A tryptophan on a loop near the N-terminus was the only aromatic residue at the binding site on the target, a bacterial shikimate kinase. The rest of the site consisted mainly of a valine-rich strand, the loop leading into it and the neighboring helices. The starting design was a 63-residue minibinder. All structures and binding outcomes reported here came from computation, and none was measured.

Target sequence: MAHWRTPSRIFLVGPMGAGKSTVGRELANLLGLEFIDSDAAIEARTGVSIPWIFDIEGEAGFRAREAAVIDELTGRDGVVVATGGGAVTTPANRDLLGARGVVVYLYTPVSVQLQRTRHDTNRPLLQSDDPEARLQSLLAERDPLYREVADVVVETTGGRARSVARRIVEALQGQPS

Starting binder sequence: GVTVSVTPYGVVARVGDLELTARFDSALARRTARWEIRDGVFRVRMLDARGRPVERAFRVPER

Predicted complex (target, then binder):
């Protein structure tokens, strides 16, 4: 394993509403890297929305497409990749994320997740009778997986994305003299 | 300040709202890990799965 100097690959994990895209864009700007959203990449390659993929191919079909895209994106140099909230449930994704770059978990309490996603119709999970309970259940299942793969965990309880990104960059530029 | 703990996954330094983890790739890494915080740097030294020395380092705020 090598010293961290200036990371060339950063991968963001965390639940919906964590600000992965907004923090990811700021990280990419600060480091001169390209920002890529893996969900957007899946949609671009298939030509259809993620809900349509679930309808046609089920969750298993979506996870297979997600894993293929993650493998490709994490192999590129000079990237910040925001991953979907469920990407860590696939063991192969965790292996690639942990092996190929610096993983940042944007931890976001359920109350903030709910506030940030309450109008998002692309999230079928929020259409349940009790979306708070659903988000709590998802976080309880996934938080250990996010922490298992993460090099950096940041709590994002209302901080500005640029401020969060600067703190991440500063922590990662701690080279021995 | 900074608190350090050992988890199954790595040596973790907590600094305000950040957790900085030097992840273990093996039981050998976990058994051999040593850490220090000096001059604003959290450093972890350990052996990787192949028995080679490795170091992970993070800058930590003085405050």
């Amino acid at each position: 394993m090598a010293h961290w100097r200036t990371p060339s690959r950063i991968f963001l994990v965390g639940p919906m509403g964590a600000g992965k895209s907004t923090v990811g864009r700021e990280l990419a700007n600060l480091l001169g890297l390209e920002f890529i959203d893996s969900d957007a990449a899946i949609e671009a390659r298939t030509g259809v929305s993620i809900p349509w993929i679930f309808d046609i191919e089920g969750e298993a079909g979506f996870r297979a497409r997600e894993a293929a895209v993650i493998d490709e994106l994490t192999g590129r140099d000079g990237v910040v990749v925001a991953t979907g909230g469920g990407a860590v449930t696939t063991p192969a994704n965790r292996d690639l994320l942990g092996a190929r770059g610096v993983v940042v978990y944007l931890y976001t309490p359920v109350s903030v997740q709910l506030q940030r996603t309450r109008h998002d119709t692309n999230r079928p999970l929020l259409q349940s009778d009790d979306p708070e309970a659903r988000l709590q259940s998802l976080l309880a299942e996934r938080d250990p997986l996010y922490r298992e793969v993460a090099d950096v965990v940041v709590e994002t309880t209302g901080g500005r994305a640029r401020s969060v990104a600067r703190r991440i960059v500063e922590a990662l530029q701690g080279q021995p003299s | 300040g900074v608190t350090v703990s050992v988890t199954p996954y790595g040596v973790v330094a907590r600094v305000g709202d950040l957790e900085l983890t030097a992840r273990f790739d093996s039981a050998l890494a976990r058994r051999t890990a040593r850490w220090e915080i000096r001059d604003g740097v959290f450093r972890v030294r350990m052996l990787d799965a192949r028995g080679r020395p490795v170091e992970r380092a993070f800058r930590v705020p003085e405050r």

In the starting model, the binder's third strand and the loop before it ran along the target strand, with backbone hydrogen bonds from binder D17, E19 and T21 to target E155, V153 and D151, respectively. Binder L18 and L20 lay against target V154, V152 and A171, while the binder's sixth strand reached target W4, A171 and L172. Each variant was made by mutating the running best, initially this design, and was compared with it.

R23→M was predicted to be strongly unfavorable for binding. On the binder's third strand, R23 had formed a salt bridge with target D151 and hydrogen bonds to the backbone of target G98 and V149. Methionine has neither the charge nor the hydrogen-bond donors for this role, which probably explains why the variant could not be placed reliably on the target.

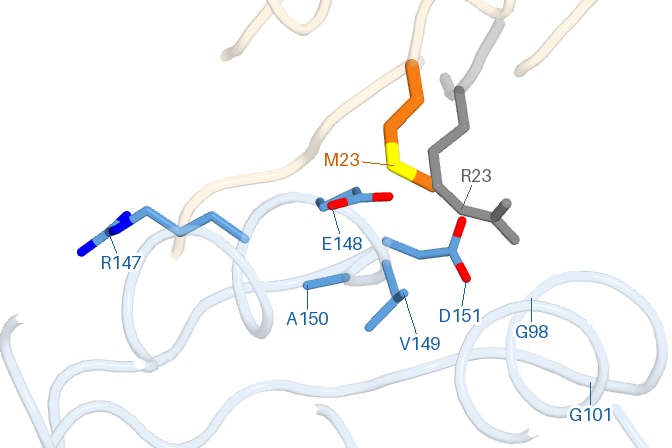
R23→M near target G98, V149 and D151, with the old side chain in gray, the new one in orange and target residues in blue. In every panel, a dashed line is a polar contact in that particular model; the text follows the consensus of the predictions, so the two can differ.

The variant carrying D17→N and T21→I showed enhanced predicted binding. In the binder loop, N17 kept the backbone pairing with target E155, added another hydrogen bond to that backbone, and replaced the salt bridge to target R167 with a hydrogen bond. A neutral amide may sit more comfortably than a carboxylate beside a glutamate. On the strand, I21 retained its contacts with target D151 and also packed against A150. The contributions could not be separated, and both mutations entered the running best.

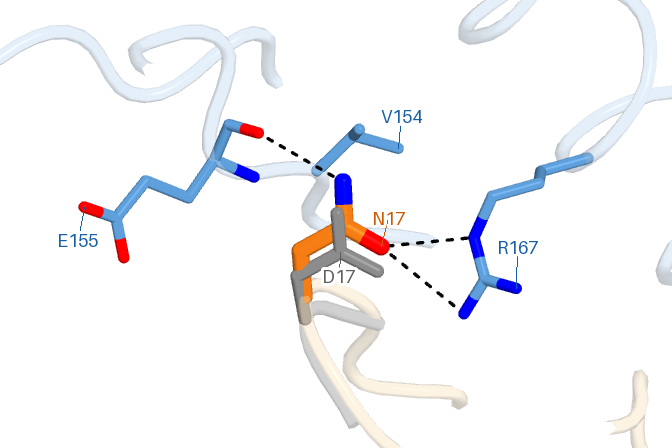
D17→N beside target V154, E155 and R167.

L18→E, R43→K and R63→Q together drew a predicted verdict of a large loss, with no dependable binding mode. Binder L18 had rested against target V154 and R167, whereas R43 on the fifth strand had no stable contact and the terminal R63 only grazed target R167. A charge placed against the valine was the likeliest cause, although it was not tested alone.

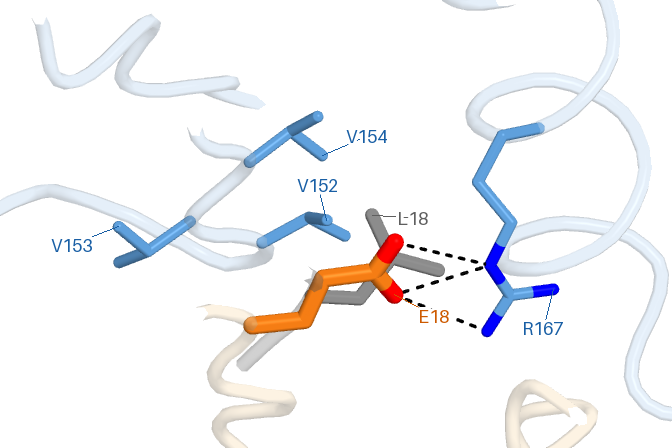
L18→E near target V152, V154 and R167.

With L18→P, the binder's predicted hold on the target loosened sharply, and again no reliable complex emerged. Proline shortens the side chain that covered target V154 and lacks the backbone NH used in sheet formation. It may therefore have distorted the binder strand just where it paired with the target.

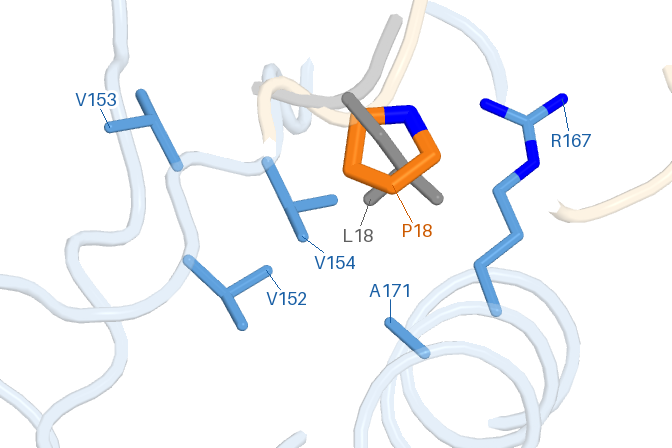
L18→P near target V152, V153, V154 and R167.

E19→R combined with E62→Y had essentially no predicted effect. On the third strand, R19 lost the salt bridge to target R147 but still packed against target V153 and paired with its backbone. In the binder's tail, Y62 made no lasting contact where glutamate had brushed target R167 and E170. Tolerance of the charge reversal suggested that the R147 salt bridge was dispensable. Neither mutation was retained.

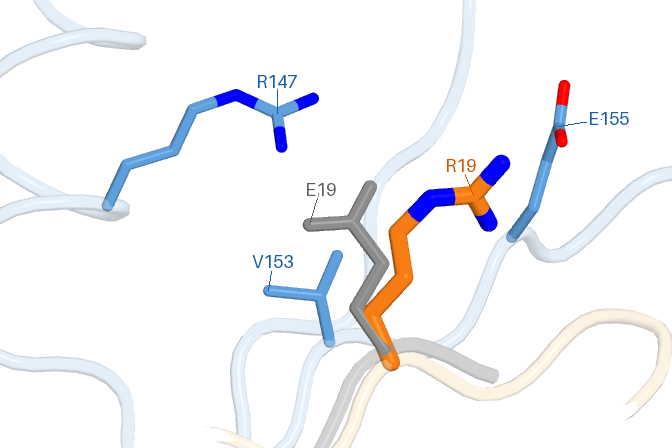
E19→R beside target R147, V153 and E155.

In the variant with N17→S, F58→R and R59→K, predicted binding was roughly preserved. Binder S17 kept only the backbone pairing with target E155. On the sixth strand, R58 touched the target as lightly as phenylalanine had. K59 gave up the backbone bond to target A171 and the contact with E170, but stayed against W4 and reached Q173 and G174. This end of the interface appeared able to rearrange, and the running best was unchanged.

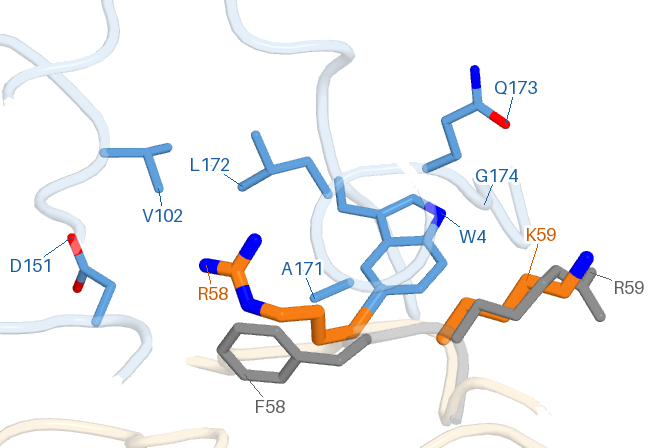
R59→K and F58→R near target W4, A171, Q173 and G174.

For L18→D with F58→L, the predicted verdict was a loss. Binder D18 still touched target V154 and gained a salt bridge with R167 and a hydrogen bond to the E155 backbone. Its neighbor N17, however, lost its bonds to both of those partners and instead met the side chain of target E155. L58 remained peripheral. The new polar contacts seemed a poor exchange for the leucine and the original pairing, though the effect of L58 was not isolated.

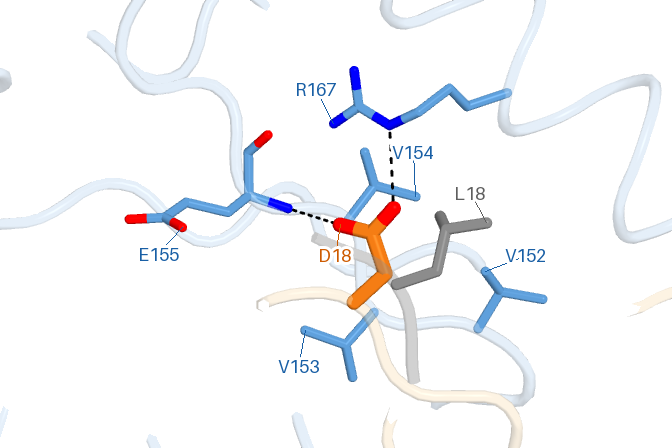
L18→D beside target V154, E155 and R167.

With E19→M, F58→S and R59→T, the modelled hold on the target loosened. Binder M19 kept its contacts with target V153 but not the R147 salt bridge. S58 and T59 hydrogen-bonded to target Q175 and the G174 backbone, while position 59 lost target W4, E170 and A171. Since earlier variants had tolerated losing the salt bridge or the A171 bond, reduced coverage by the shorter side chains on the sixth strand was a possible, unproven cause.

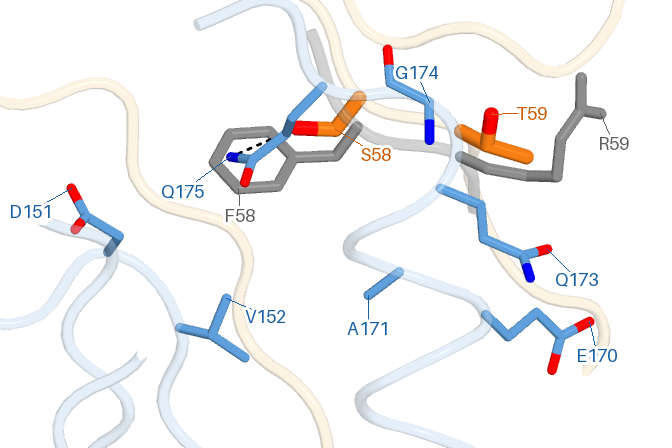
R59→T and F58→S near target A171, G174 and Q175.

N17→W was predicted to be unfavorable. The tryptophan kept the backbone pairing with target E155 and packed against V154 and R167, but the other hydrogen bonds of asparagine disappeared, and binder L18 lost contact with target R167. Serine had been tolerated without those bonds, so the bulk of the ring in this loop was the more plausible problem.

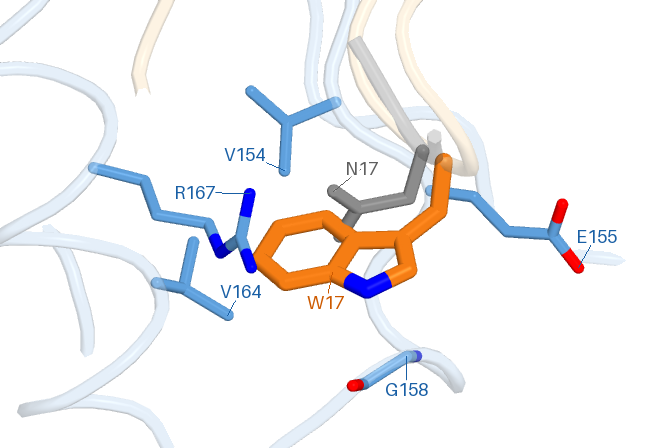
N17→W near target V154, E155 and R167.

The variant pairing N17→W with I21→F showed greatly diminished predicted binding. Binder W17 made the same contacts as before. F21 kept its backbone bond to target D151 but packed against V153 instead of A150, and binder L18 now lost both target V154 and R167. The decline exceeded that for N17→W alone, implicating the phenylalanine, whose ring may have disturbed the fit between the strands.

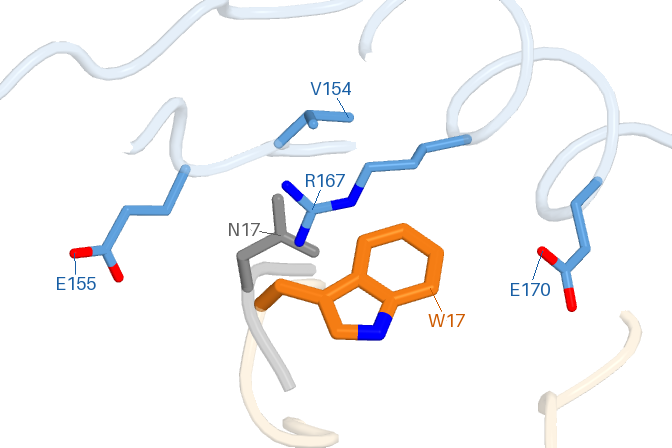
N17→W near target V154, E155, R167 and E170.

For I21→V, the predicted verdict was a gain. Valine kept the backbone bond and packing with target D151 while giving up the contact with A150, and binder L18 shifted from target R167 toward V152, remaining on V154. A compact, β-branched side chain suits a strand and may have let the leucine settle over both target valines. This variant became the running best.

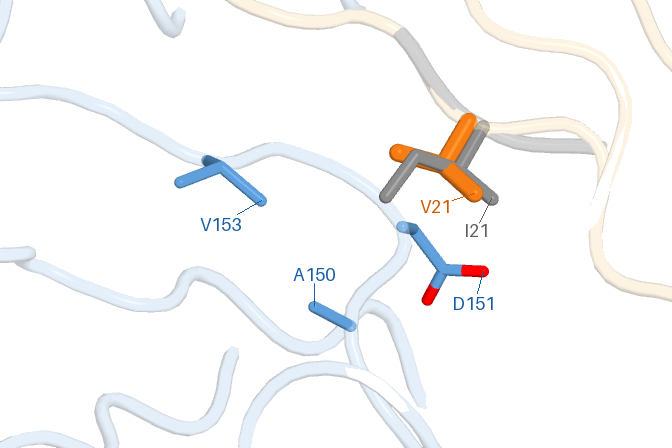
I21→V beside target A150, D151 and V153.

With L18→F, L20→F and V21→A, the binder's predicted hold loosened. On the third strand, F18 exchanged target V152 for R167, and F20 packed against target V152, R167 and A171, where leucine had made only light contact. A21 retained its D151 contacts. Elsewhere, binder N17 lost its hydrogen bond to target R167, and binder P61 left target E170 and A171. The rings may have crowded the target helix, or alanine may have weakened the strand.

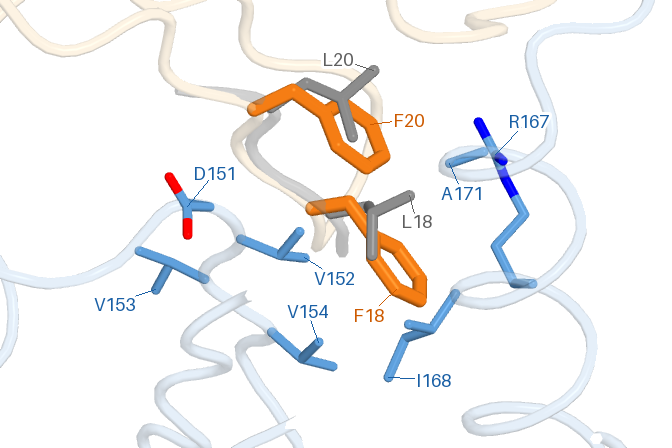
L18→F and L20→F near target V152, V154, R167 and A171.

L18→G together with R23→F was computed to be highly unfavorable, leaving no trustworthy placement of the binder. Glycine removed the side chain covering target V152 and V154, and phenylalanine could not reproduce the polar bonds to target G98, V149 and D151. Single mutations at each position had already been damaging, so either change might have sufficed.

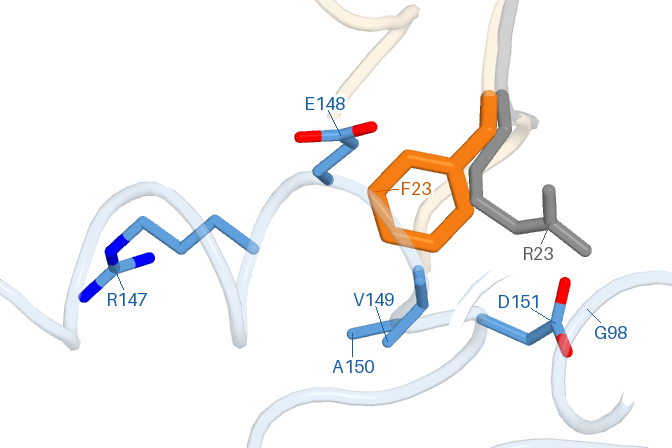
R23→F near target G98, V149 and D151, with the variant laid onto the earlier design's pose.

The variant with T7→N, P8→Q and E62→P showed enhanced predicted binding. Binder positions 7 and 8, at the end of the first strand and in the following loop, had no persistent target contact before or after. In the tail, the backbone of P62 hydrogen-bonded to target R167, where glutamate had only skimmed R167 and E170. Proline may have stiffened the tail and removed a negative charge near target E170, but indirect effects of the other mutations could not be excluded. All three were carried into the running best.

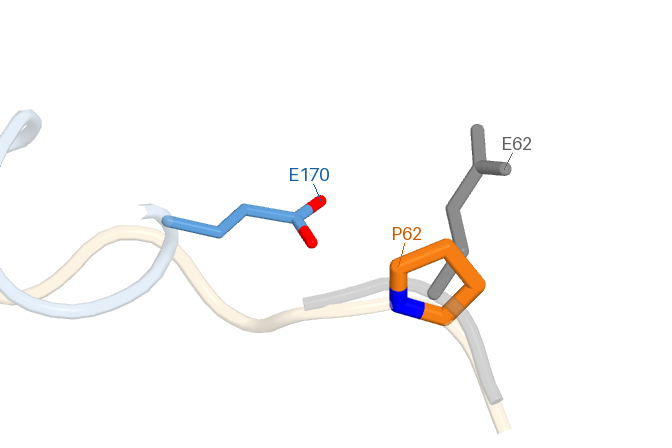
E62→P near target E170.

V15→L with L20→W received a predicted verdict of a large loss. On the binder's second strand, position 15 lost its backbone hydrogen bond to target R167. W20 left target V152 to pack against A171 and hydrogen-bond to its backbone, while binder R59 lost its own backbone bond to A171 and binder L18 lost target V152. The indole may have been too large for the space between the target strand and helix, although L15 could have contributed.

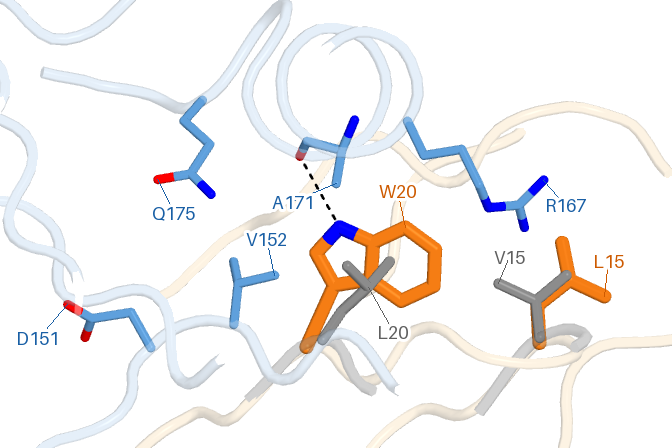
L20→W and V15→L near target V152, R167 and A171.

With R43→E, the predicted hold on the target was essentially unchanged. Neither side chain on the binder's fifth strand engaged the target consistently, which probably explains why the charge reversal mattered so little. The mutation was not kept.

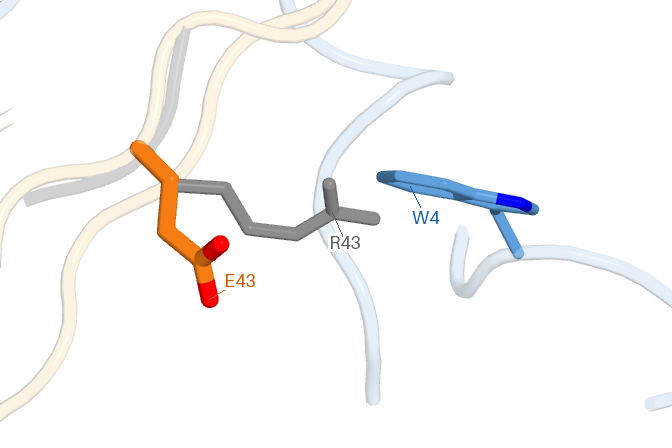
R43→E, shown with target W4.

E19→D combined with R23→F was predicted to be strongly unfavorable, and the variant had no well-defined binding mode. Binder E19 had contacted target R147 and V153; aspartate keeps the charge but is shorter and less suited to a strand. Loss of the bonds from binder R23 to target G98, V149 and D151 was the likelier cause, as every replacement of that arginine had given the same result.

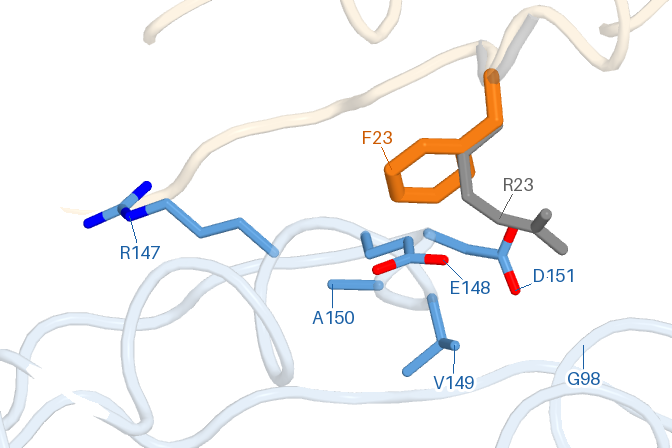
R23→F beside target G98, V149 and D151, with the variant superimposed on the earlier design's pose.

In the E55→K variant, predicted binding was about the same. This position on the binder's sixth strand made no sustained target contact with either charge, consistent with a place outside the interface. The running best stayed as it was.

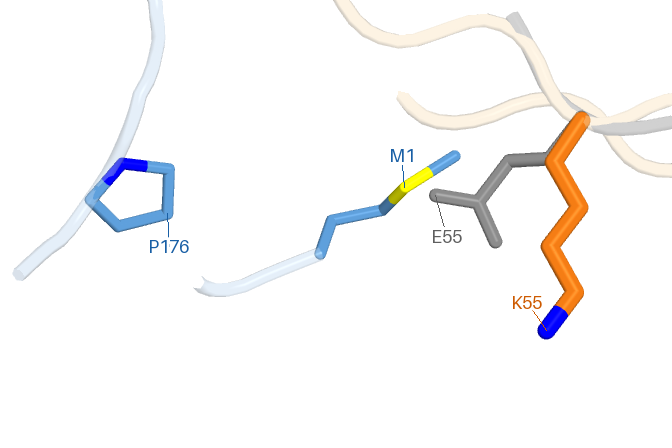
E55→K, shown with target M1 and P176.

For Y9→R, L18→G and E19→H, the predicted verdict was a large loss, and the binder could not be positioned with confidence. Binder Y9 had packed from its loop against target R147 and E148, L18 against V152 and V154, and E19 against V153 while bridging to R147. Removal of the leucine fitted the earlier results at position 18, but arginine near target R147 or the histidine could also have contributed.

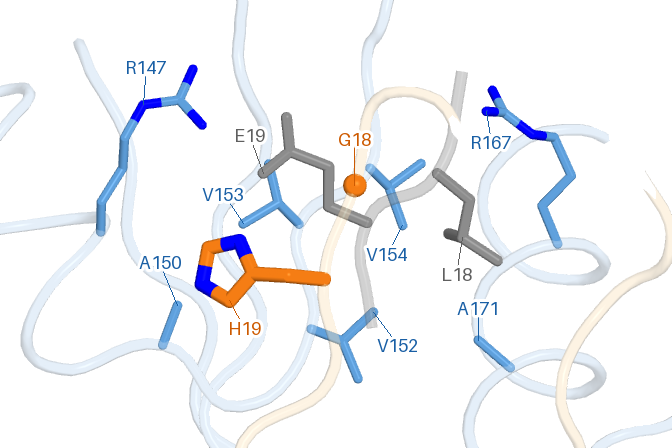
E19→H and L18→G near target R147, V152, V153 and V154.

The best design overall was the variant that introduced T7→N, P8→Q and E62→P. Relative to the start, it also carried D17→N and T21→V, the latter reached through isoleucine. Its predicted binding was far better than that of the starting design, and its interface was modelled with confidence.

Final binder sequence: GVTVSVNQYGVVARVGNLELVARFDSALARRTARWEIRDGVFRVRMLDARGRPVERAFRVPPR

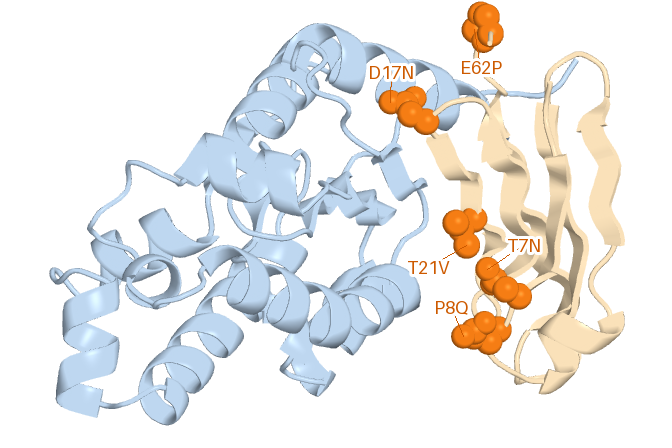
The final complex, with the target in pale blue, the binder in pale orange and side chains that differ from the start as orange spheres.

Taken together, the predictions favored a binder that pairs with the target backbone at D151, V153 and E155 through its own positions 21, 19 and 17. They favored arginine at binder position 23, bonded to target D151 and the backbone of G98 and V149, and leucine at position 18, covering target V152 and V154. Every variant that replaced either residue fared worse. Moderate size was preferred nearby: valine at position 21, leucine at position 20 and a small polar residue such as asparagine at position 17. Proline at position 62 accompanied a backbone bond to target R167, although its benefit was not isolated.

The models were more permissive about charge at binder positions 19, 43 and 55, and accepted long basic side chains at positions 58 and 59. They argued against nonpolar replacements at position 23, against proline, glycine or acidic residues at position 18, and against large aromatic rings at positions 17, 18, 20 and 21, with the caveat that several of these were tested only in combination.